# Minibinder edits against a Rhodomicrobium GCN5-related N-acetyltransferase

The target was a GCN5-related N-acetyltransferase from Rhodomicrobium.

Target sequence: MAITYPLTAIDPSERDRLVAEATEIFFATANTSAFNSPIVKKAFYQRWFGNYLDLQPLSFFIALDNERHAVGYLAGCLDSFSDECRPILDGMAFYTKNFRAALQDFPSHFHINVKPGQQGNGIGSLLVARFFDQCIEAGSPGVHVVTGANSRAIQFYENCGFRRFFPLKEVSPDLGLLVHRFEQR

Starting minibinder: MKITDNVRVYIKKTEDGERVVYVLFLKNPDSSISQPFFIDFKDEESPEFKGLSEEIQKLVLKKLKE

In silico complex, binder last:
Amino acid sequence: MAITYPLTAIDPSERDRLVAEATEIFFATANTSAFNSPIVKKAFYQRWFGNYLDLQPLSFFIALDNERHAVGYLAGCLDSFSDECRPILDGMAFYTKNFRAALQDFPSHFHINVKPGQQGNGIGSLLVARFFDQCIEAGSPGVHVVTGANSRAIQFYENCGFRRFFPLKEVSPDLGLLVHRFEQR
Amino acid sequence: MKITDNVRVYIKKTEDGERVVYVLFLKNPDSSISQPFFIDFKDEESPEFKGLSEEIQKLVLKKLKE
């Protein structure tokens, strides 16, 4: 049974270990053997993981198992277009540059990863639900994600209430953009 | 599976007409439900290119010759 916590609610004595465990989950999908250079590897880590910890720590969530080890994480950004999130948005320009006007209705975004061998246990859904609650409380009108165009992740996102917004074929045939609108009064 | 099975290389031009290489790391379908990640650089002289493994460097060089 996984329990989700914002990183900032976790006891400080556990945070460094849990960030290290979440970092291992991040690199499991990027394969650490892709990089010859520690400097380039660190810049890649900073762009896709570290900037979320540094700039949006209140929206960084970790899922823990019964032994309090990380089994998944969600790195969230409440407003991609805020001045605070500028480094995050700049790192995503390949995906979003041509769709910024349309994405004003879906300013939140996130990255989510579940540890290999833990998929199908509802961990991803718990993390998304937690971030959605935060987005709704903050008044966000909506959220977007980019994923592989043929990934089984698309069904996962659709089950969370996302819909295909626009195929990114003109940018990359391997990518799909999905959105979810939060209900407003 | 080889690292390159989930790597894609795109060569694009900026609005200024300058070349940009994107190396896209697709997610393993069993391990991730998030955005693919990427690294970008101008050419084979870039520190980012030189910081990639030999297998990925070869893939990029092959793409540049097309």

Every structure here, and every gain, loss or tie, was estimated by computation rather than measured.

## The third strand and first helix

Trial 1 made the edit F38R. In the binder's third strand, Phe38 lay against target Arg47, Trp48, Phe94 and Tyr95, and its backbone hydrogen-bonded to Trp48. The variant underperformed the starting design, its parent, by a wide margin in silico. No reliable bound arrangement emerged. Arginine probably suited this site poorly, bringing a positive charge among aromatic rings and next to another arginine.

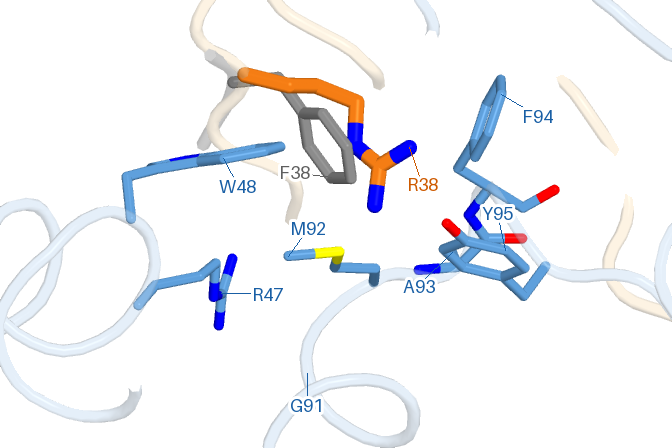
F38R near target Arg47, Trp48, Phe94 and Tyr95, with the old side chain gray, the new one orange and target residues blue. Here and below, any dashes link polar atoms that lie close in one sampled model; the description keeps to bonds found in a majority of the models.

Trial 2 applied P47A+G51L to the binder's first helix. Pro47 only grazed target Val40, while Gly51 made backbone hydrogen bonds with the backbone of target Asn36 and Ser37. In silico, the pair fell far below the parent and could not be placed with confidence. So close an approach between backbones may leave no room for leucine, although the proline edit could also have contributed.

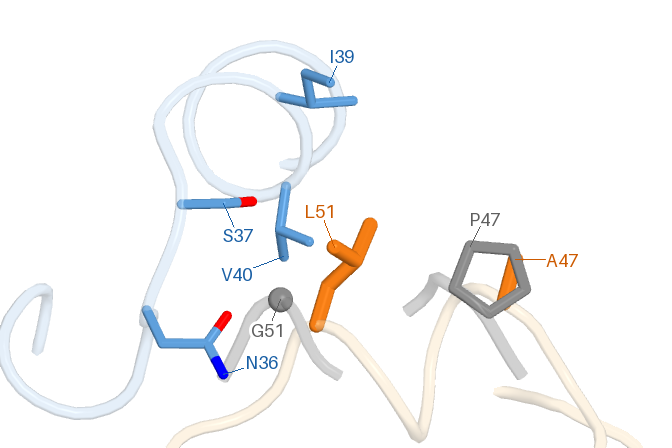
P47A+G51L near target Asn36, Ser37, Ile39 and Val40.

## The central loop and flanking strands

Trial 3 tested I33D+Q35T in the loop between the binder's second and third strands. Ile33 rested on target Ile112 and Phe156, with a backbone hydrogen bond to Tyr157. Gln35 hydrogen-bonded to target His111 and touched Val146. The variant matched the parent in silico and was not kept. Asp33 made only glancing contacts, but Thr35 retained the His111 bond, reached target Tyr95 and bonded to the Val146 backbone. Gains at one position may have offset losses at the other.

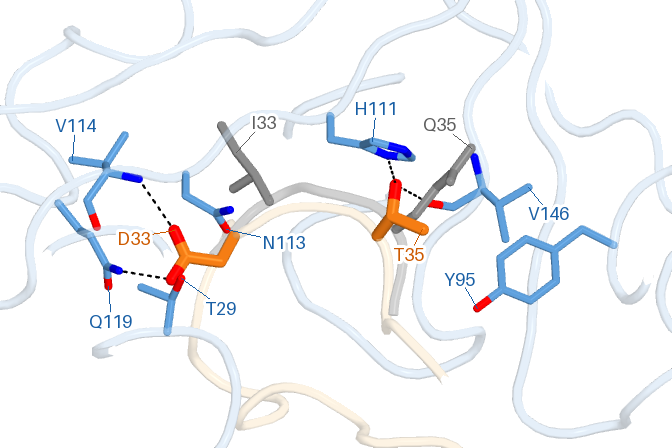
I33D+Q35T near target Tyr95, His111, Asn113, Val114 and Val146.

Trial 4 combined L24V+D30E. Binder Leu24, in the second strand, sat against target Leu175, and loop residue Asp30 brushed target Gln119 and Arg152. Computed performance was about level, so the parent stayed. Val24 met target Phe94 instead, and Glu30 remained at the fringe of Arg152. One nonpolar contact seems to have stood in for another.

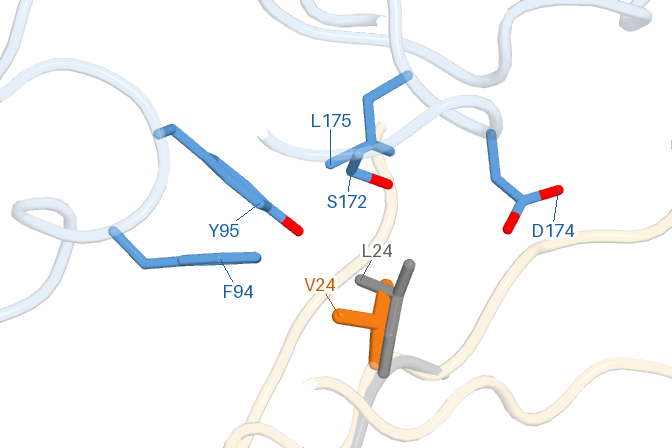
L24V near target Phe94, Tyr95 and Leu175.

Trial 5 introduced D40N in the third strand, where binder Asp40 formed a salt bridge with target Arg47. This variant outperformed the parent in silico and replaced it. Asn40 held Arg47 through a hydrogen bond, so a neutral partner apparently sufficed. Elsewhere, binder Lys12 gained contact with target Phe94 and binder Gln35 with target Thr147, while the Gln35 bond to His111 and the Phe38 contact with Arg47 disappeared. These mixed changes did not clearly explain the gain.

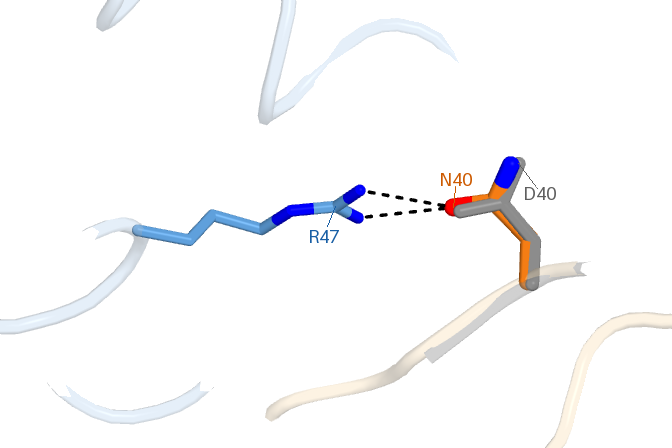
D40N beside target Arg47.

Trial 6 made P36A at the end of the central loop. Binder Pro36 nestled against target Thr147 and Leu175 and, in the starting design, had a backbone hydrogen bond to Tyr95. The edit underperformed in silico. Ala36 touched target Val146 and Thr147 but not Leu175, and binder Lys27, Pro29 and Ser34 lost hydrogen bonds to the target. Proline restricts the backbone, so its ring may have helped hold the whole loop in position.

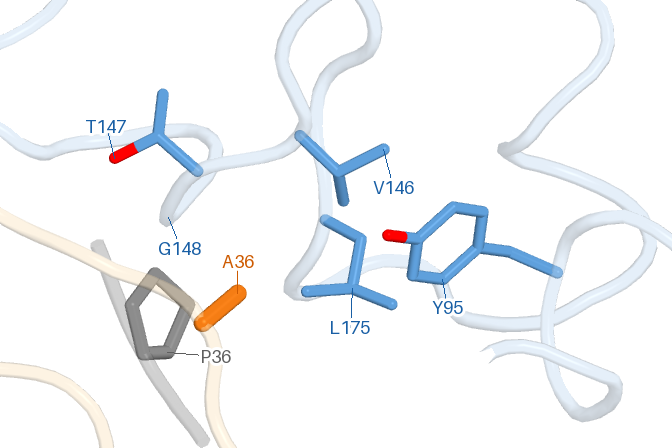
P36A near target Tyr95, Val146, Thr147 and Leu175.

Trial 7 paired L26V+F37S, at opposite ends of that loop. Binder Leu26 contacted target Asp174, and Phe37 lay among target Phe26, Phe44, Trp48 and His111. Together the edits outperformed the parent in silico, giving a new parent that also carried D40N. Val26 just reached target Thr29, and Ser37 still met Phe44 and Trp48. Binder Lys12 gained a hydrogen bond to the target Lys169 backbone and contact with Glu170, and binder Tyr22 settled on target Val171, although binder Arg8 lost its salt bridge to Asp174. Smaller side chains may have let the sheet seat differently, but neither edit was tested alone.

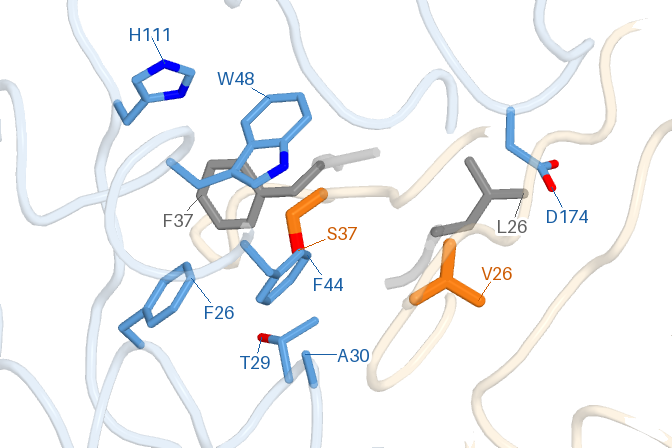
L26V+F37S near target Phe26, Thr29, Phe44, Trp48, His111 and Asp174.

Trial 8 tried S32Q in the central loop, where binder Ser32 leaned on target Arg152. The result underperformed the new parent in silico. Gln32 lay against target Gln119 instead. Despite new polar contacts elsewhere, binder Leu24 lost target Ser172 and binder Pro36 lost target Gly148, suggesting that the longer side chain shifted the loop.

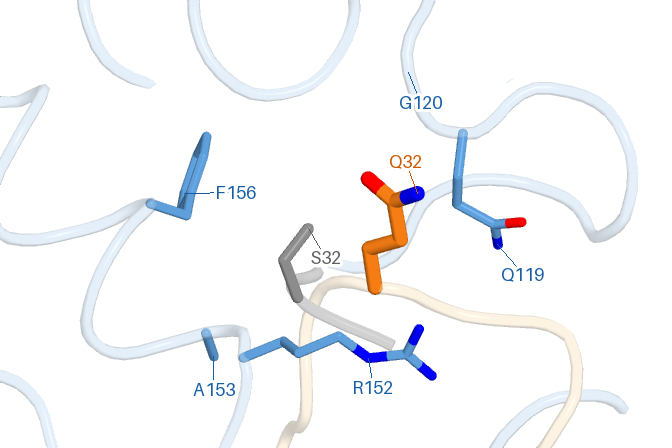
S32Q near target Gln119, Arg152 and Phe156.

Trial 9 made F25S in the second strand. The ring of binder Phe25 was surrounded by target Ala30, Ala34, Phe35 and Phe44. This edit underperformed heavily in silico. Ser25 merely skimmed target Asn31. Binder Ile39 picked up contacts with Phe35 and Phe44, but binder Gln35 lost its bonds to the backbone of target Ile112 and Val146. A small polar side chain probably could not fill this hydrophobic site.

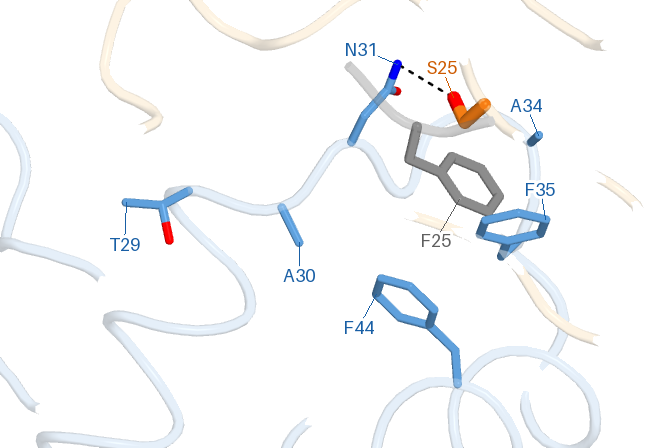
F25S near target Ala30, Asn31, Ala34, Phe35 and Phe44.

## The second helix and the sheet

Trial 10 tested L52F+I56R. Binder Leu52, between the helices, lay on target Phe35 with a backbone hydrogen bond to Asn36, and Ile56 in the second helix covered target Ala34. The computed result was far poorer than the parent's, with no trustworthy binding geometry. A bulkier ring, a charge on a nonpolar patch, or both could have disrupted the fit.

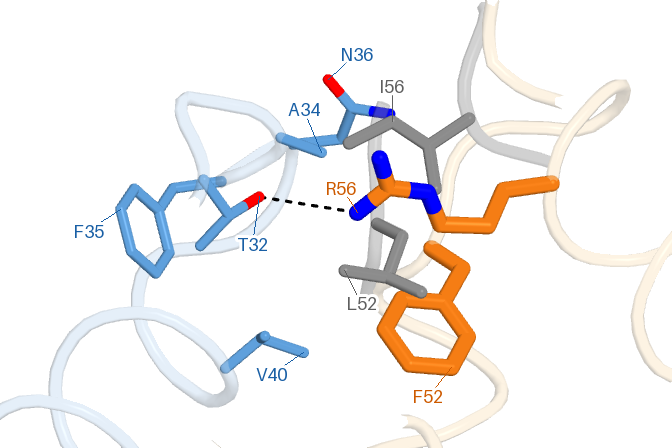
L52F+I56R near target Ala34, Phe35 and Asn36.

Trial 11 brought together S37G+Q57N. Binder Ser37 touched target Phe44 and Trp48, while Gln57 in the second helix hardly reached target Asn36. The variant underperformed badly in silico, and its placement on the target was uncertain. Glycine can loosen a strand and asparagine is a poor helix former, so either edit might have been responsible.

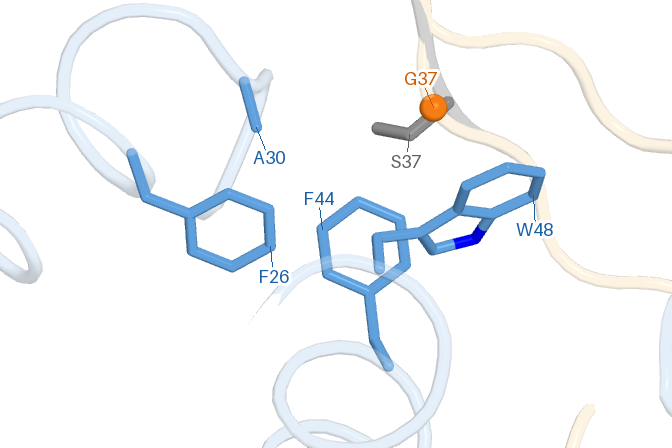
S37G near target Phe26, Ala30, Phe44 and Trp48.

Trial 12 made the single edit I56V, shortening the binder side chain that covered target Ala34. In silico, it underperformed the parent. Val56 still touched Ala34, but the Lys12 and Tyr22 contacts gained in trial 7 vanished, and the salt bridge from binder Arg8 to target Asp174 returned. The missing methyl group may have altered how the binder sat, though the local contacts offered no clear explanation.

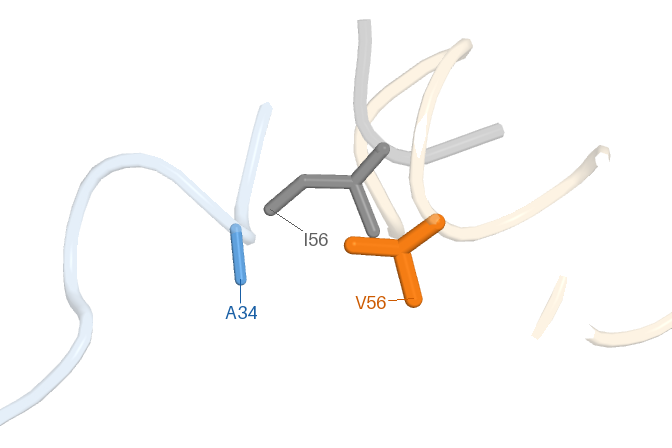
I56V beside target Ala34.

## Around the central loop

Trial 13 applied Y22L+K27P. Binder Tyr22, in the second strand, rested on target Val171, and Lys27, early in the loop, on target Thr29. The pair underperformed in silico. Leu22 found no lasting partner, Pro27 scarcely met Thr29, and binder Lys12 lost its bond to the target Lys169 backbone. Leucine's shorter reach or proline's constraint on the loop could account for the decline.

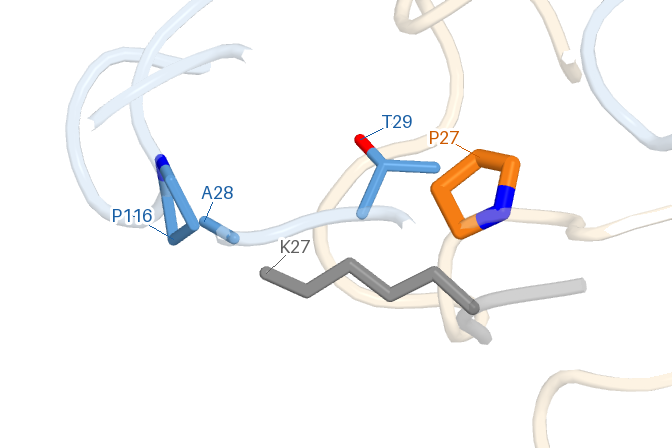
K27P near target Ala28, Thr29 and Pro116.

Trial 14 reversed a charge with K27E, at the same binder lysine that lay along target Thr29. The variant performed on a par with the parent in silico and was not adopted. Glu27 touched Thr29 only lightly, while binder Ser34 gained a hydrogen bond to it. The positive charge therefore appeared dispensable.

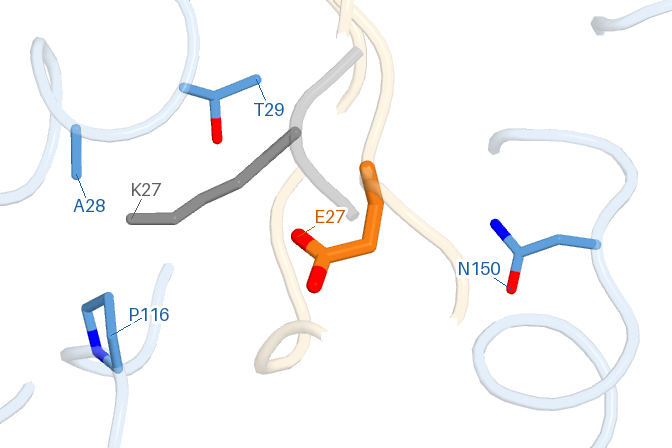
K27E near target Ala28, Thr29, Pro116 and Asn150.

Trial 15 tested I33S+Q35N. In this parent, binder Ile33 sat against target Val114 and Phe156. Gln35 touched target His111 and Val146 and was hydrogen-bonded to His111, Ile112, Asn113 and Val146, largely through backbone atoms. The variant underperformed in silico. Ser33 kept Phe156 and made a backbone hydrogen bond to target Tyr157, but lost Val114. Asn35 held His111 and Val146 but lost Ile112 and Asn113. The thinner network may have mattered, yet a different pair at these positions had been neutral on an earlier parent in trial 3, so neither original side chain was shown to be essential.

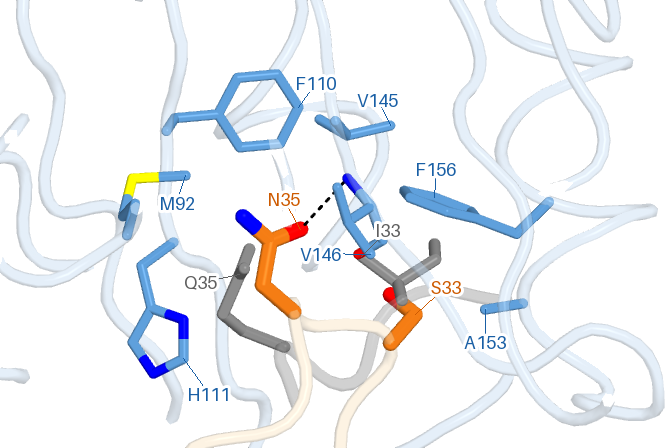
I33S+Q35N near target His111, Val146 and Phe156, with the old binder overlaid on the new pose.

Trial 16 combined S37D+G51A. Binder Ser37 faced target Phe44 and Trp48, and Gly51 bonded to the backbone of target Asn36 and Ser37. In silico, the combination underperformed severely, yielding no dependable complex. Aspartate may have been costly to bury among aromatic rings, and even alanine may have crowded position 51. Both replacements of Gly51 accompanied large losses, but each came with another edit.

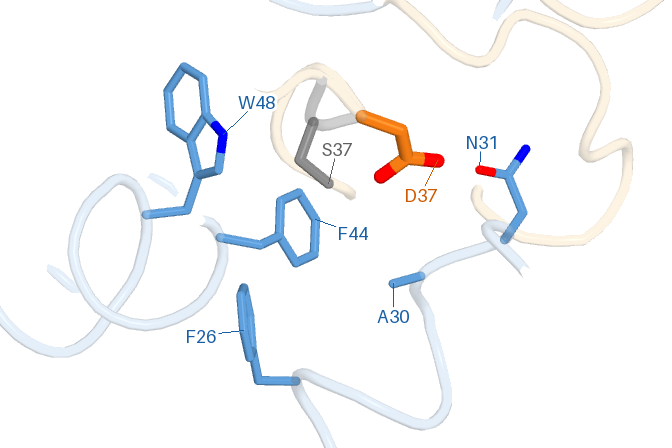
S37D near target Phe26, Phe44 and Trp48.

Trial 17 made P29M+S31A in the central loop. Binder Pro29 lightly touched target Asn150, and Ser31 hydrogen-bonded to target Gln119. The edits underperformed the parent in silico. Met29 only brushed target Arg152, and Ala31, lacking a hydroxyl, lost the hydrogen bond. Binder Leu24, Phe25 and Gln35 also shed contacts. Losing the bond, the proline's stiffness or both may have unsettled the loop.

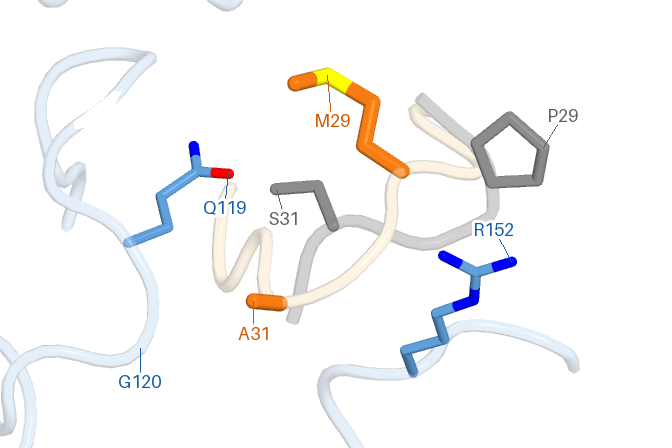
P29M+S31A near target Gln119, Gly120 and Arg152.

Trial 18 tried S32D, placing an acid where binder Ser32 met target Arg152. It underperformed in silico. Asp32 formed no salt bridge with that arginine and only skirted target Val114, Lys115, Pro116 and Gln119. As with glutamine here, binder Leu24 lost target Ser172 and binder Pro36 lost target Gly148, suggesting that serine's small size helped the loop fit.

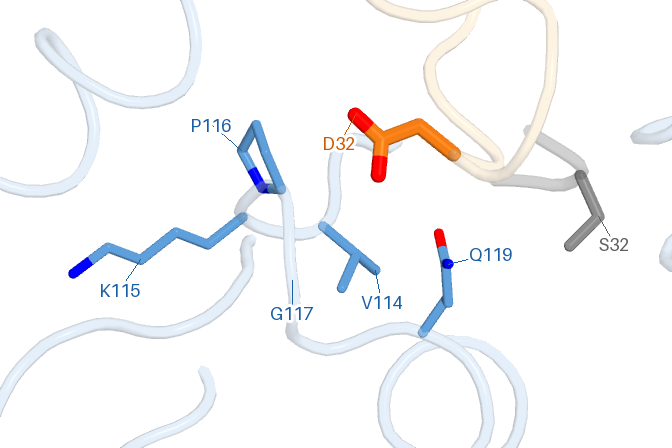
S32D near target Val114, Lys115, Pro116 and Gln119, with the old binder overlaid on the new pose.

## The interface as a whole

The best design came from trial 7 and carried L26V+F37S+D40N. It outperformed the starting design in silico, and its interface was predicted with confidence.

Final minibinder: MKITDNVRVYIKKTEDGERVVYVLFVKNPDSSISQPSFINFKDEESPEFKGLSEEIQKLVLKKLKE

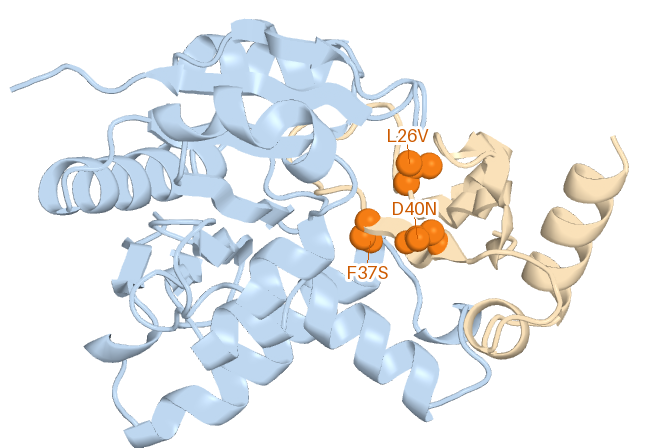
The final complex, with the target pale blue, the binder pale orange and side chains that differ from the start shown as orange spheres.

The predictions favored aromatic side chains at binder positions 25 and 38, with Phe25 against target Ala34, Phe35 and Phe44, and Phe38 against target Trp48 and Phe94. Serine at 25 and arginine at 38 each caused a large computed loss. Not every aromatic patch needed a ring, however, since Ser37 served beside target Phe44 and Trp48 when paired with Val26. Against target Arg47, neutral Asn40 was preferred to aspartate.

In the central loop, the predictions favored rigid Pro36 and small Ser32, with Gln35 hydrogen-bonding along the target strand around His111. Position 27 accepted either charge. Near target Ala34 to Ser37, they favored the full isoleucine at 56 over valine. Paired edits gave weaker grounds for keeping Gly51, Leu52, Tyr22, Pro29 and Ser31, and for avoiding glycine or aspartate at 37. Overall, the models suggested avoiding charge on the aromatic patches, extra bulk where backbones met, and edits that loosened the central loop.